Researcher: Which surface does this minibinder cover? The target is a Sigma-70 family RNA polymerase sigma factor from the PVC group.

Target sequence: MAADSPNSDAPPPLSTERQEGFVRLLNEAHGLLLRYVMSLLGNRHDAEDVLQRSSVVMWRRFATFEPGTDFIAWATTVAFYEVRNFQRVTGRCQLKFDDELMHMLAAERVDLVRQWSRRTEALELCVEKLDRASRTLVEAVYTEGMPAHEVARQQGCAPKTIYNKLNFIRRALAECVQRRLAETTP

Starting binder: MNFSYDYLLFVIFAEQFPDAFADVLTVEEADKFIKKIKKLNFKSKTKKEIVLKVLEQVKENLKKMSDKEKKKEAGAVAFLLVQLLVKDNSN

Folding the sequences together gives this model.
């Protein structure tokens, strides 16, 4: 049994139990993390690459993860930073935030992810409450990416009709999400 | 969690801050939003500072971007700002 010998920049070695715990947590979170990174990049190949890079960073930093706390929130913090770094290095992001701001954002990421996850969960339930026509419309436009004018053509109506329906649905969803969040706020 | 609903959620909450999320964020619109943010009382001074820093750095970047690039980056900016500005539903 070796005591952790300090190296000025090296993290302490993880026990076998901690290493196995990390693998389980990462495997359980993989789908969610990939979906999170895809929402920021819009490209599955890039998202898989960034998630793989993020996993290395998560491994290196796992000793600092507090057991019993939200692994997803911690992991998405790492992934967010790696997404922005990927975008900056590849030139696919024209926004350039300085290092100080990036560190501040990373420090706040746990709370941001938690609040966002609560809202996404509420939204999913609210979408399930929509009538079938409304749910089909909102999913075609926002989930499948179909342009509203193409939906209008398929339904034989003016694009303005589709825009008006979507505006109404979005307002209803916003109100539903707010109600559900108010019911669950401690 | 359905990742496809992240975009819908963003659109829903971005509409609550229309001055900050016009179709094309401009330097003038960023300045107006900065002034509004400075007058707001935040529970977290750190979040207020982050929002202001994001807006100031976005403003500097906008000077160098084409209209196509602005549209592409507008979503990422709005997504980040919505997450930072989201309050608990204690209203």
């Amino acid at each position: 049994m070796a005591a952790d010998s300090p190296n000025s920049d090296a993290p302490p070695p993880l026990s076998t139990e901690r290493q196995e715990g990390f693998v389980r947590l990462l495997n359980e979170a993989h789908g969610l993390l990939l979906r999170y990174v895809m929402s920021l990049l819009g490209n599955r190949h890039d998202a898989e690459d960034v998630l793989q890079r993020s996993s290395v960073v998560m491994w290196r930093r796992f000793a600092t993860f507090e057991p019993g706390t939200d692994f997803i929130a911690w992991a998405t913090t790492v992934a967010f930073y790696e997404v922005r770094n990927f975008q900056r290095v590849t030139g696919r992001c024209q926004l350039k935030f300085d290092d100080e701001l990036m560190h501040m954002l990373a420090a706040e990421r746990v709370d941001l992810v938690r609040q966002w996850s609560r809202r996404t969960e509420a939204l999913e339930l609210c979408v399930e409450k929509l009538d079938r026509a409304s749910r089909t419309l909102v999913e075609a436009v926002y989930t499948e990416g179909m342009p509203a004018h193409e939906v209008a053509r398929q339904q034989g109506c003016a694009p303005k009709t589709i825009y008006n329906k979507l505006n109404f649905i979005r307002r209803a969803l916003a109100e539903c999400v707010q109600r559900r969040l108010a019911e669950t706020t401690p | 969690m359905n990742f496809s609903y992240d975009y819908l959620l963003f659109v829903i909450f971005a509409e609550q801050f229309p001055d900050a999320f016009a179709d094309v964020l401009t330097v003038e619109e960023a300045d107006k939003f900065i002034k509004k943010i400075k007058k707001l009382n935040f529970k977290s001074k750190t979040k207020k500072e982050i929002v202001l820093k994001v807006l100031e750095q976005v403003k500097e970047n906008l000077k160098k971007m084409s209209d196509k690039e602005k549209k592409k980056e507008a979503g990422a900016v709005a997504f980040l700002l919505v997450q930072l500005l989201v309050k608990d539903n204690s209203n």

Modeller: It covers two main patches. The binder's opening loop and first helix lie against target helices bearing Trp116, Leu123 and Tyr142. Its third and fourth helices follow a target loop and helix from Cys93 to Leu112. All structures and outcomes here are computed predictions, not measurements.

Researcher: Taking the best design so far as each round's parent, what do D6H and L8A do?

Modeller: They give a large predicted loss, and the binder cannot be placed reliably. In the parent, its Asp6 hydrogen-bonds to target Trp116 and Thr120, while its Leu8 rests against target Leu123, Val138 and Tyr142. Alanine probably leaves that hydrophobic patch underfilled, but either substitution could be responsible.

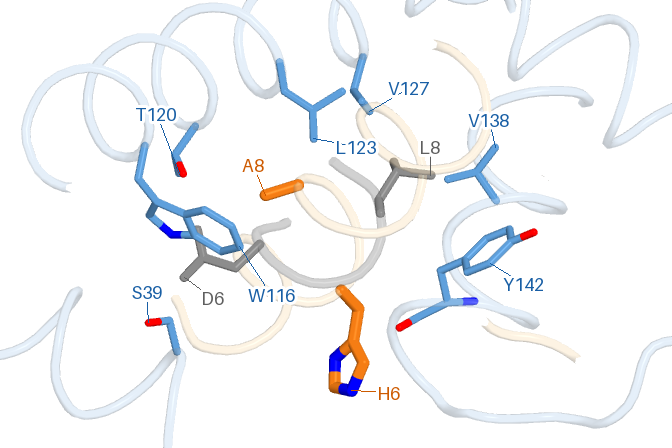
L8A and D6H, with old side chains gray, new ones orange, and target residues including Trp116, Leu123 and Tyr142 blue. Dashes in these pictures mark polar contacts in a single prediction; the description keeps to bonds found in a majority of the models.

Researcher: What about Q57Y with N61S?

Modeller: The calculation strongly disfavors them, and no dependable pose emerges. Binder Gln57 and Asn61, on the third helix, normally hydrogen-bond to the target backbone at Asp98 and Lys96, respectively. Such bonds need precise reach, which a bulky tyrosine and a short serine may lack.

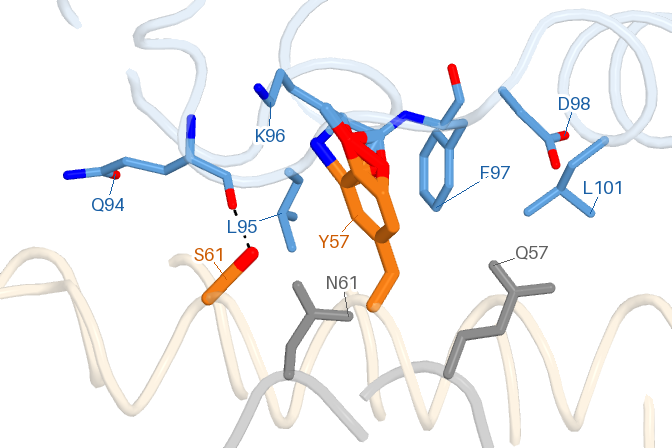
Q57Y and N61S beside target Lys96, Phe97 and Asp98.

Researcher: And S4K, N61Q and K70A together?

Modeller: They are predicted to stabilize the complex, and all three enter the parent. Binder Lys4 keeps the contact with target Thr143 and adds a salt bridge to Glu139, despite the target's positive Arg135 nearby. Binder Gln61 retains the backbone bond to target Lys96 and now also lies against that residue. Binder position 70 has no lasting contact either way, so the other two are likelier contributors.

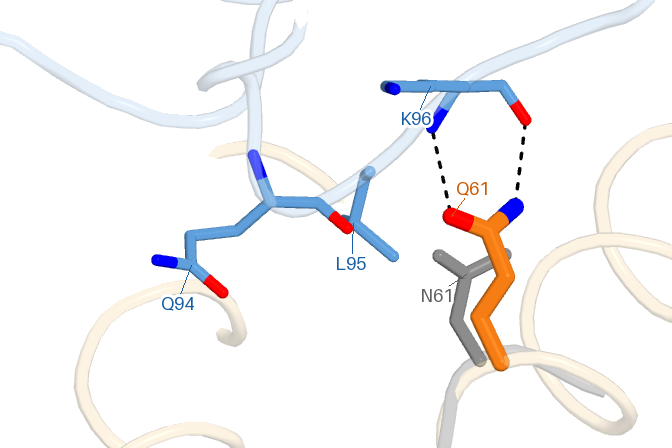
N61Q near target Gln94, Leu95 and Lys96, with the old binder superimposed on the new pose.

Researcher: How do L8D and A76Q fare?

Modeller: They bring a predicted loss. Binder Asp8 only grazes target Leu123, giving up leucine's hydrophobic contacts, and a charge probably suits that patch poorly. Binder Gln76 bonds to the backbone of target Leu40, but the pose shifts and the salt bridge to target Glu139 disappears.

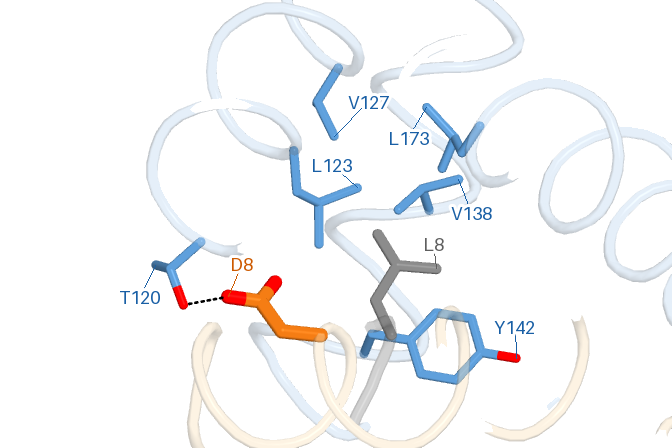
L8D among target Leu123, Val138, Tyr142 and Leu173.

Researcher: What happens with K4N and I12N?

Modeller: They are predicted to destabilize the complex greatly. Binder Asn4 holds none of lysine's contacts. On the first helix, Ile12 nestles against target Arg170, Leu173 and Ala174, whereas asparagine merely brushes target Arg119. Losing both a charge pair and nonpolar packing plausibly explains the drop.

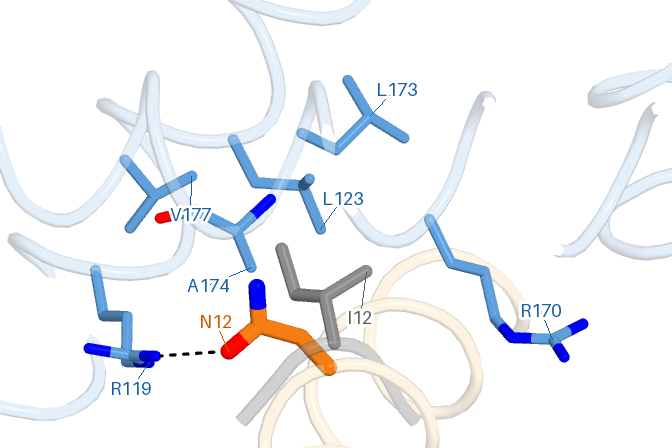
I12N with target Arg119, Arg170, Leu173 and Ala174.

Researcher: And I12N paired with L9F?

Modeller: That round is a large predicted loss, with no trustworthy placement. The parent's Leu9 fits among target Trp116, Arg119, Thr120 and Leu123, where a rigid ring might crowd. I12N appears in both of these losses, which makes it suspect without isolating it.

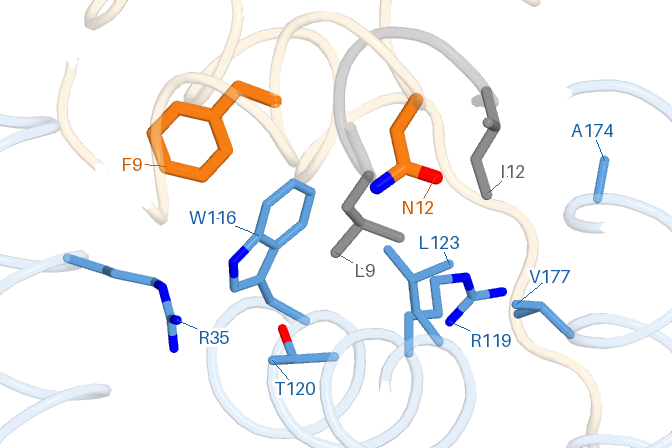
L9F and I12N near target Trp116, Leu123 and Ala174, with the variant overlaid on the earlier design's pose.

Researcher: What do K47L and E49K do?

Modeller: The calculation favors them, and both carry forward. On the binder's third helix, Leu47 settles against target Glu108, which lysine hardly reaches in the parent. Binder Lys49 keeps the contact with target Met104 while removing a negative charge near target Glu100. Closer packing and reduced repulsion may both help.

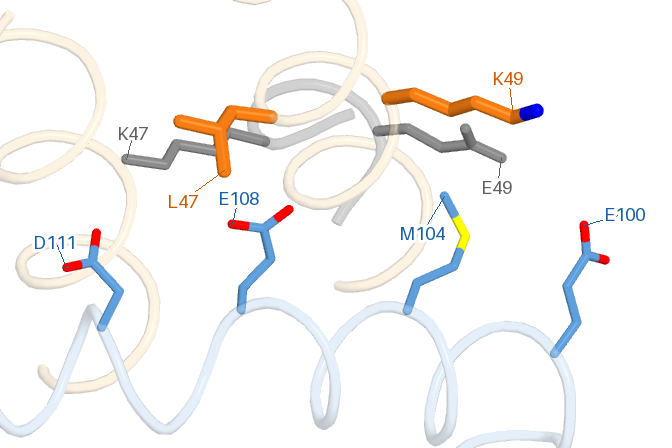
K47L and E49K facing target Glu100, Met104 and Glu108.

Researcher: How about A20G and E73I?

Modeller: Predicted stability is essentially unchanged, so the parent stays. Binder position 20, in a loop, makes no persistent contact. On the fourth helix, isoleucine touches target Gln94 and Leu95 just as glutamate does, suggesting that this contact does not require a negative charge.

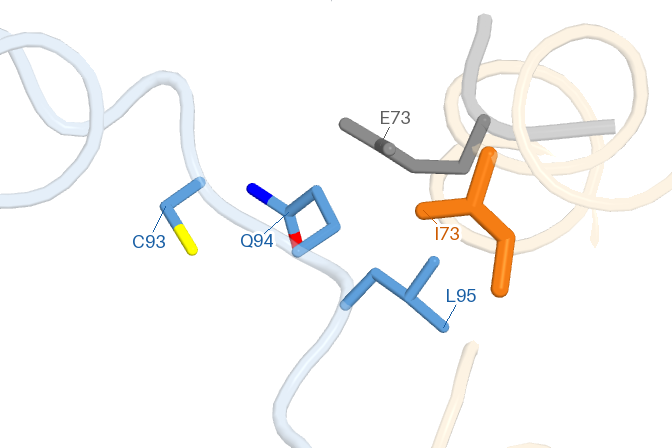
E73I beside target Cys93, Gln94 and Leu95.

Researcher: And F13M with T46Y?

Modeller: This is a predicted gain and becomes the parent. Binder Met13 leans on target Trp116, where phenylalanine meets target Arg119 and Val177 instead. Binder Tyr46 covers target Met104 and Glu108, while threonine only skims the latter. Binder Ser90 also gains a hydrogen bond to target Arg119. Methionine's flexibility or tyrosine's broad ring could account for the improvement.

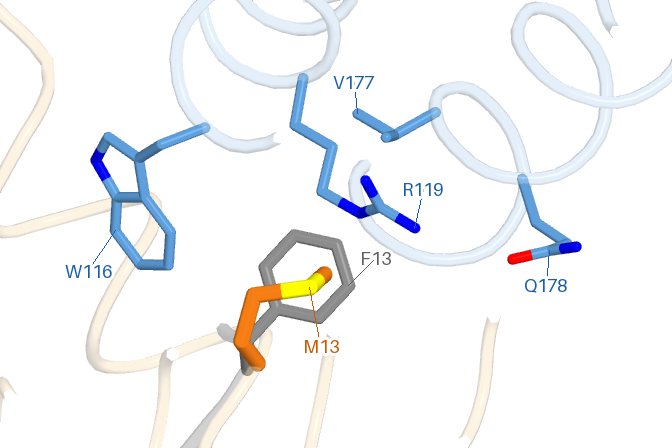
F13M near target Trp116, Arg119 and Val177.

Researcher: What comes of F3Y and L9Y?

Modeller: They are disfavored by the calculation. Binder position 3 leaves target Arg35 for Leu34 and Arg44, hydrogen-bonding to the latter. Binder Tyr9 keeps leucine's neighbors and adds a bond to target Arg119. However, binder Leu8 loses target Leu173, and binder Met13 loses target Trp116. The new bonds apparently do not repay the disturbed packing.

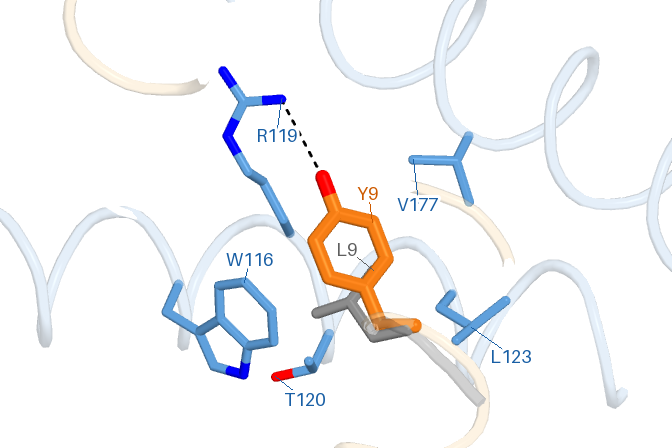
L9Y among target Trp116, Arg119, Thr120 and Leu123.

Researcher: What about F10Y and V58L?

Modeller: The calculation is neutral on them, and neither is kept. Either ring at binder position 10 rests on target Trp116. Binder Leu58 holds target Leu95 but drops valine's contact with target Phe97. As a pair, these conservative substitutions seem tolerated.

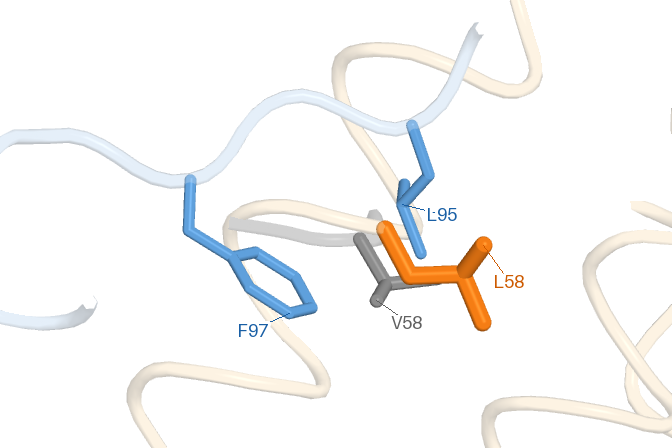
V58L next to target Leu95 and Phe97.

Researcher: How do L8F and M65Y compare with the parent?

Modeller: They are predicted to destabilize the complex severely. Binder Phe8 keeps leucine's partners and adds target Arg170. Binder Tyr65, in a loop, trades packing against target Leu95 for backbone bonds to it and target Gln94. Elsewhere, binder Tyr5 and Val54 lose some packing. The rings may be too bulky, but the contacts do not explain so large a loss.

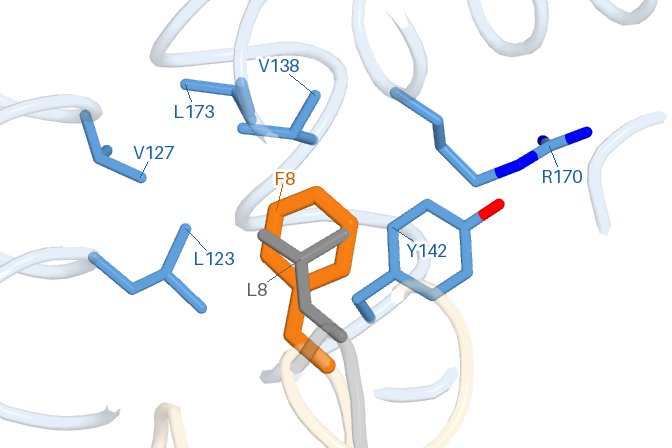
L8F with target Leu123, Val138, Tyr142 and Arg170.

Researcher: And Q57R with V82M?

Modeller: The result is a large predicted loss. Binder Arg57 bonds to the backbone of target Lys96, abandoning glutamine's bonds to target Asp98 and its contact with target Leu101. Binder Met82 stays against target Trp116, like valine. That points toward position 57, in keeping with the tyrosine round, though neither tests it alone.

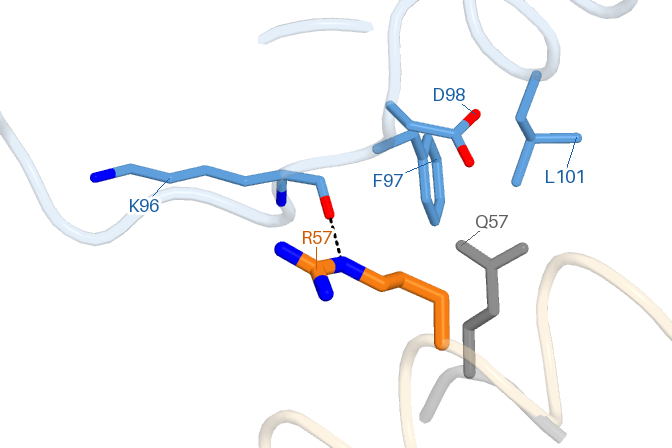
Q57R beside target Lys96, Phe97, Asp98 and Leu101.

Researcher: What do K4S and L9D do?

Modeller: They are heavily disfavored by the calculation. Binder Ser4 forfeits the salt bridge to target Glu139. Binder Asp9 forms one with target Arg119 but lets go of target Trp116 and Thr120. The new charge pair seems a poor exchange for the old one plus leucine's packing.

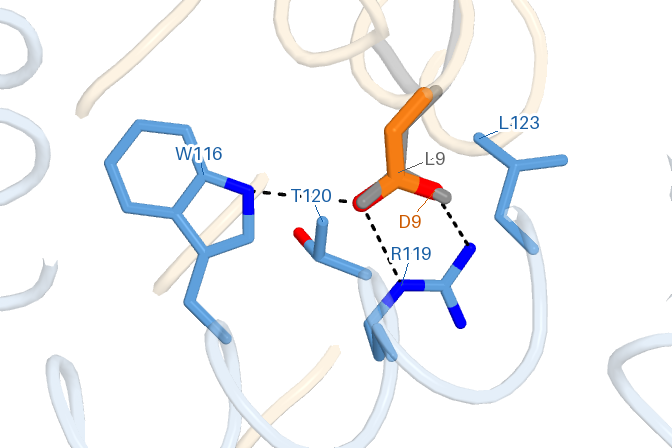
L9D near target Trp116, Arg119, Thr120 and Leu123.

Researcher: And K4Y, Y5S and E73R?

Modeller: They give a predicted loss. Binder Tyr4 moves to target Glu124 and cannot keep the salt bridge. The parent's Tyr5 spans target Leu123, Glu124 and Val127 and bonds to target Glu139, whereas serine scarcely meets target Tyr142. Binder Arg73 holds target Gln94 but loses Leu95. Any of these could contribute.

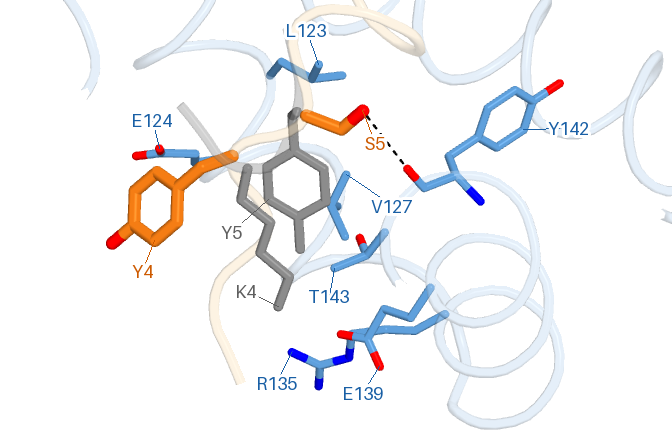
Y5S and K4Y around target Glu124, Val127, Glu139 and Tyr142.

Researcher: Which design comes out best overall?

Modeller: The one carrying S4K, F13M, T46Y, K47L, E49K, N61Q and K70A. It is a large predicted gain over the start, with a confidently modelled interface.

Final binder: MNFKYDYLLFVIMAEQFPDAFADVLTVEEADKFIKKIKKLNFKSKYLKKIVLKVLEQVKEQLKKMSDKEAKKEAGAVAFLLVQLLVKDNSN

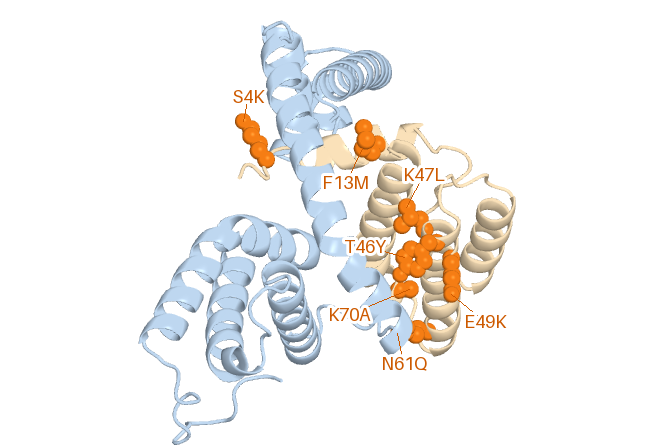
The final complex, with the target pale blue, the binder pale orange, and side chains that differ from the start as orange spheres.

Researcher: So what does this target want from a binder?

Modeller: The predictions favor medium-sized aliphatic side chains at binder positions 8, 9 and 12, against the surface around target Leu123 and Leu173. They also favor an aromatic at binder 10 and methionine at 13, both on target Trp116, and binder Lys4 and Tyr5 engaging target Glu139.

On the other patch, they favor glutamines at binder 57 and 61 to bond with the target loop's backbone, and binder Tyr46, Leu47 and Lys49 along the acidic helix around target Met104. Because the substitutions come in groups, each preference is an inference. The calculated losses argue against small, polar, charged or aromatic replacements in the first helix's aliphatic cluster, against replacing binder Gln57, and against sacrificing existing packing for an extra hydrogen bond or salt bridge.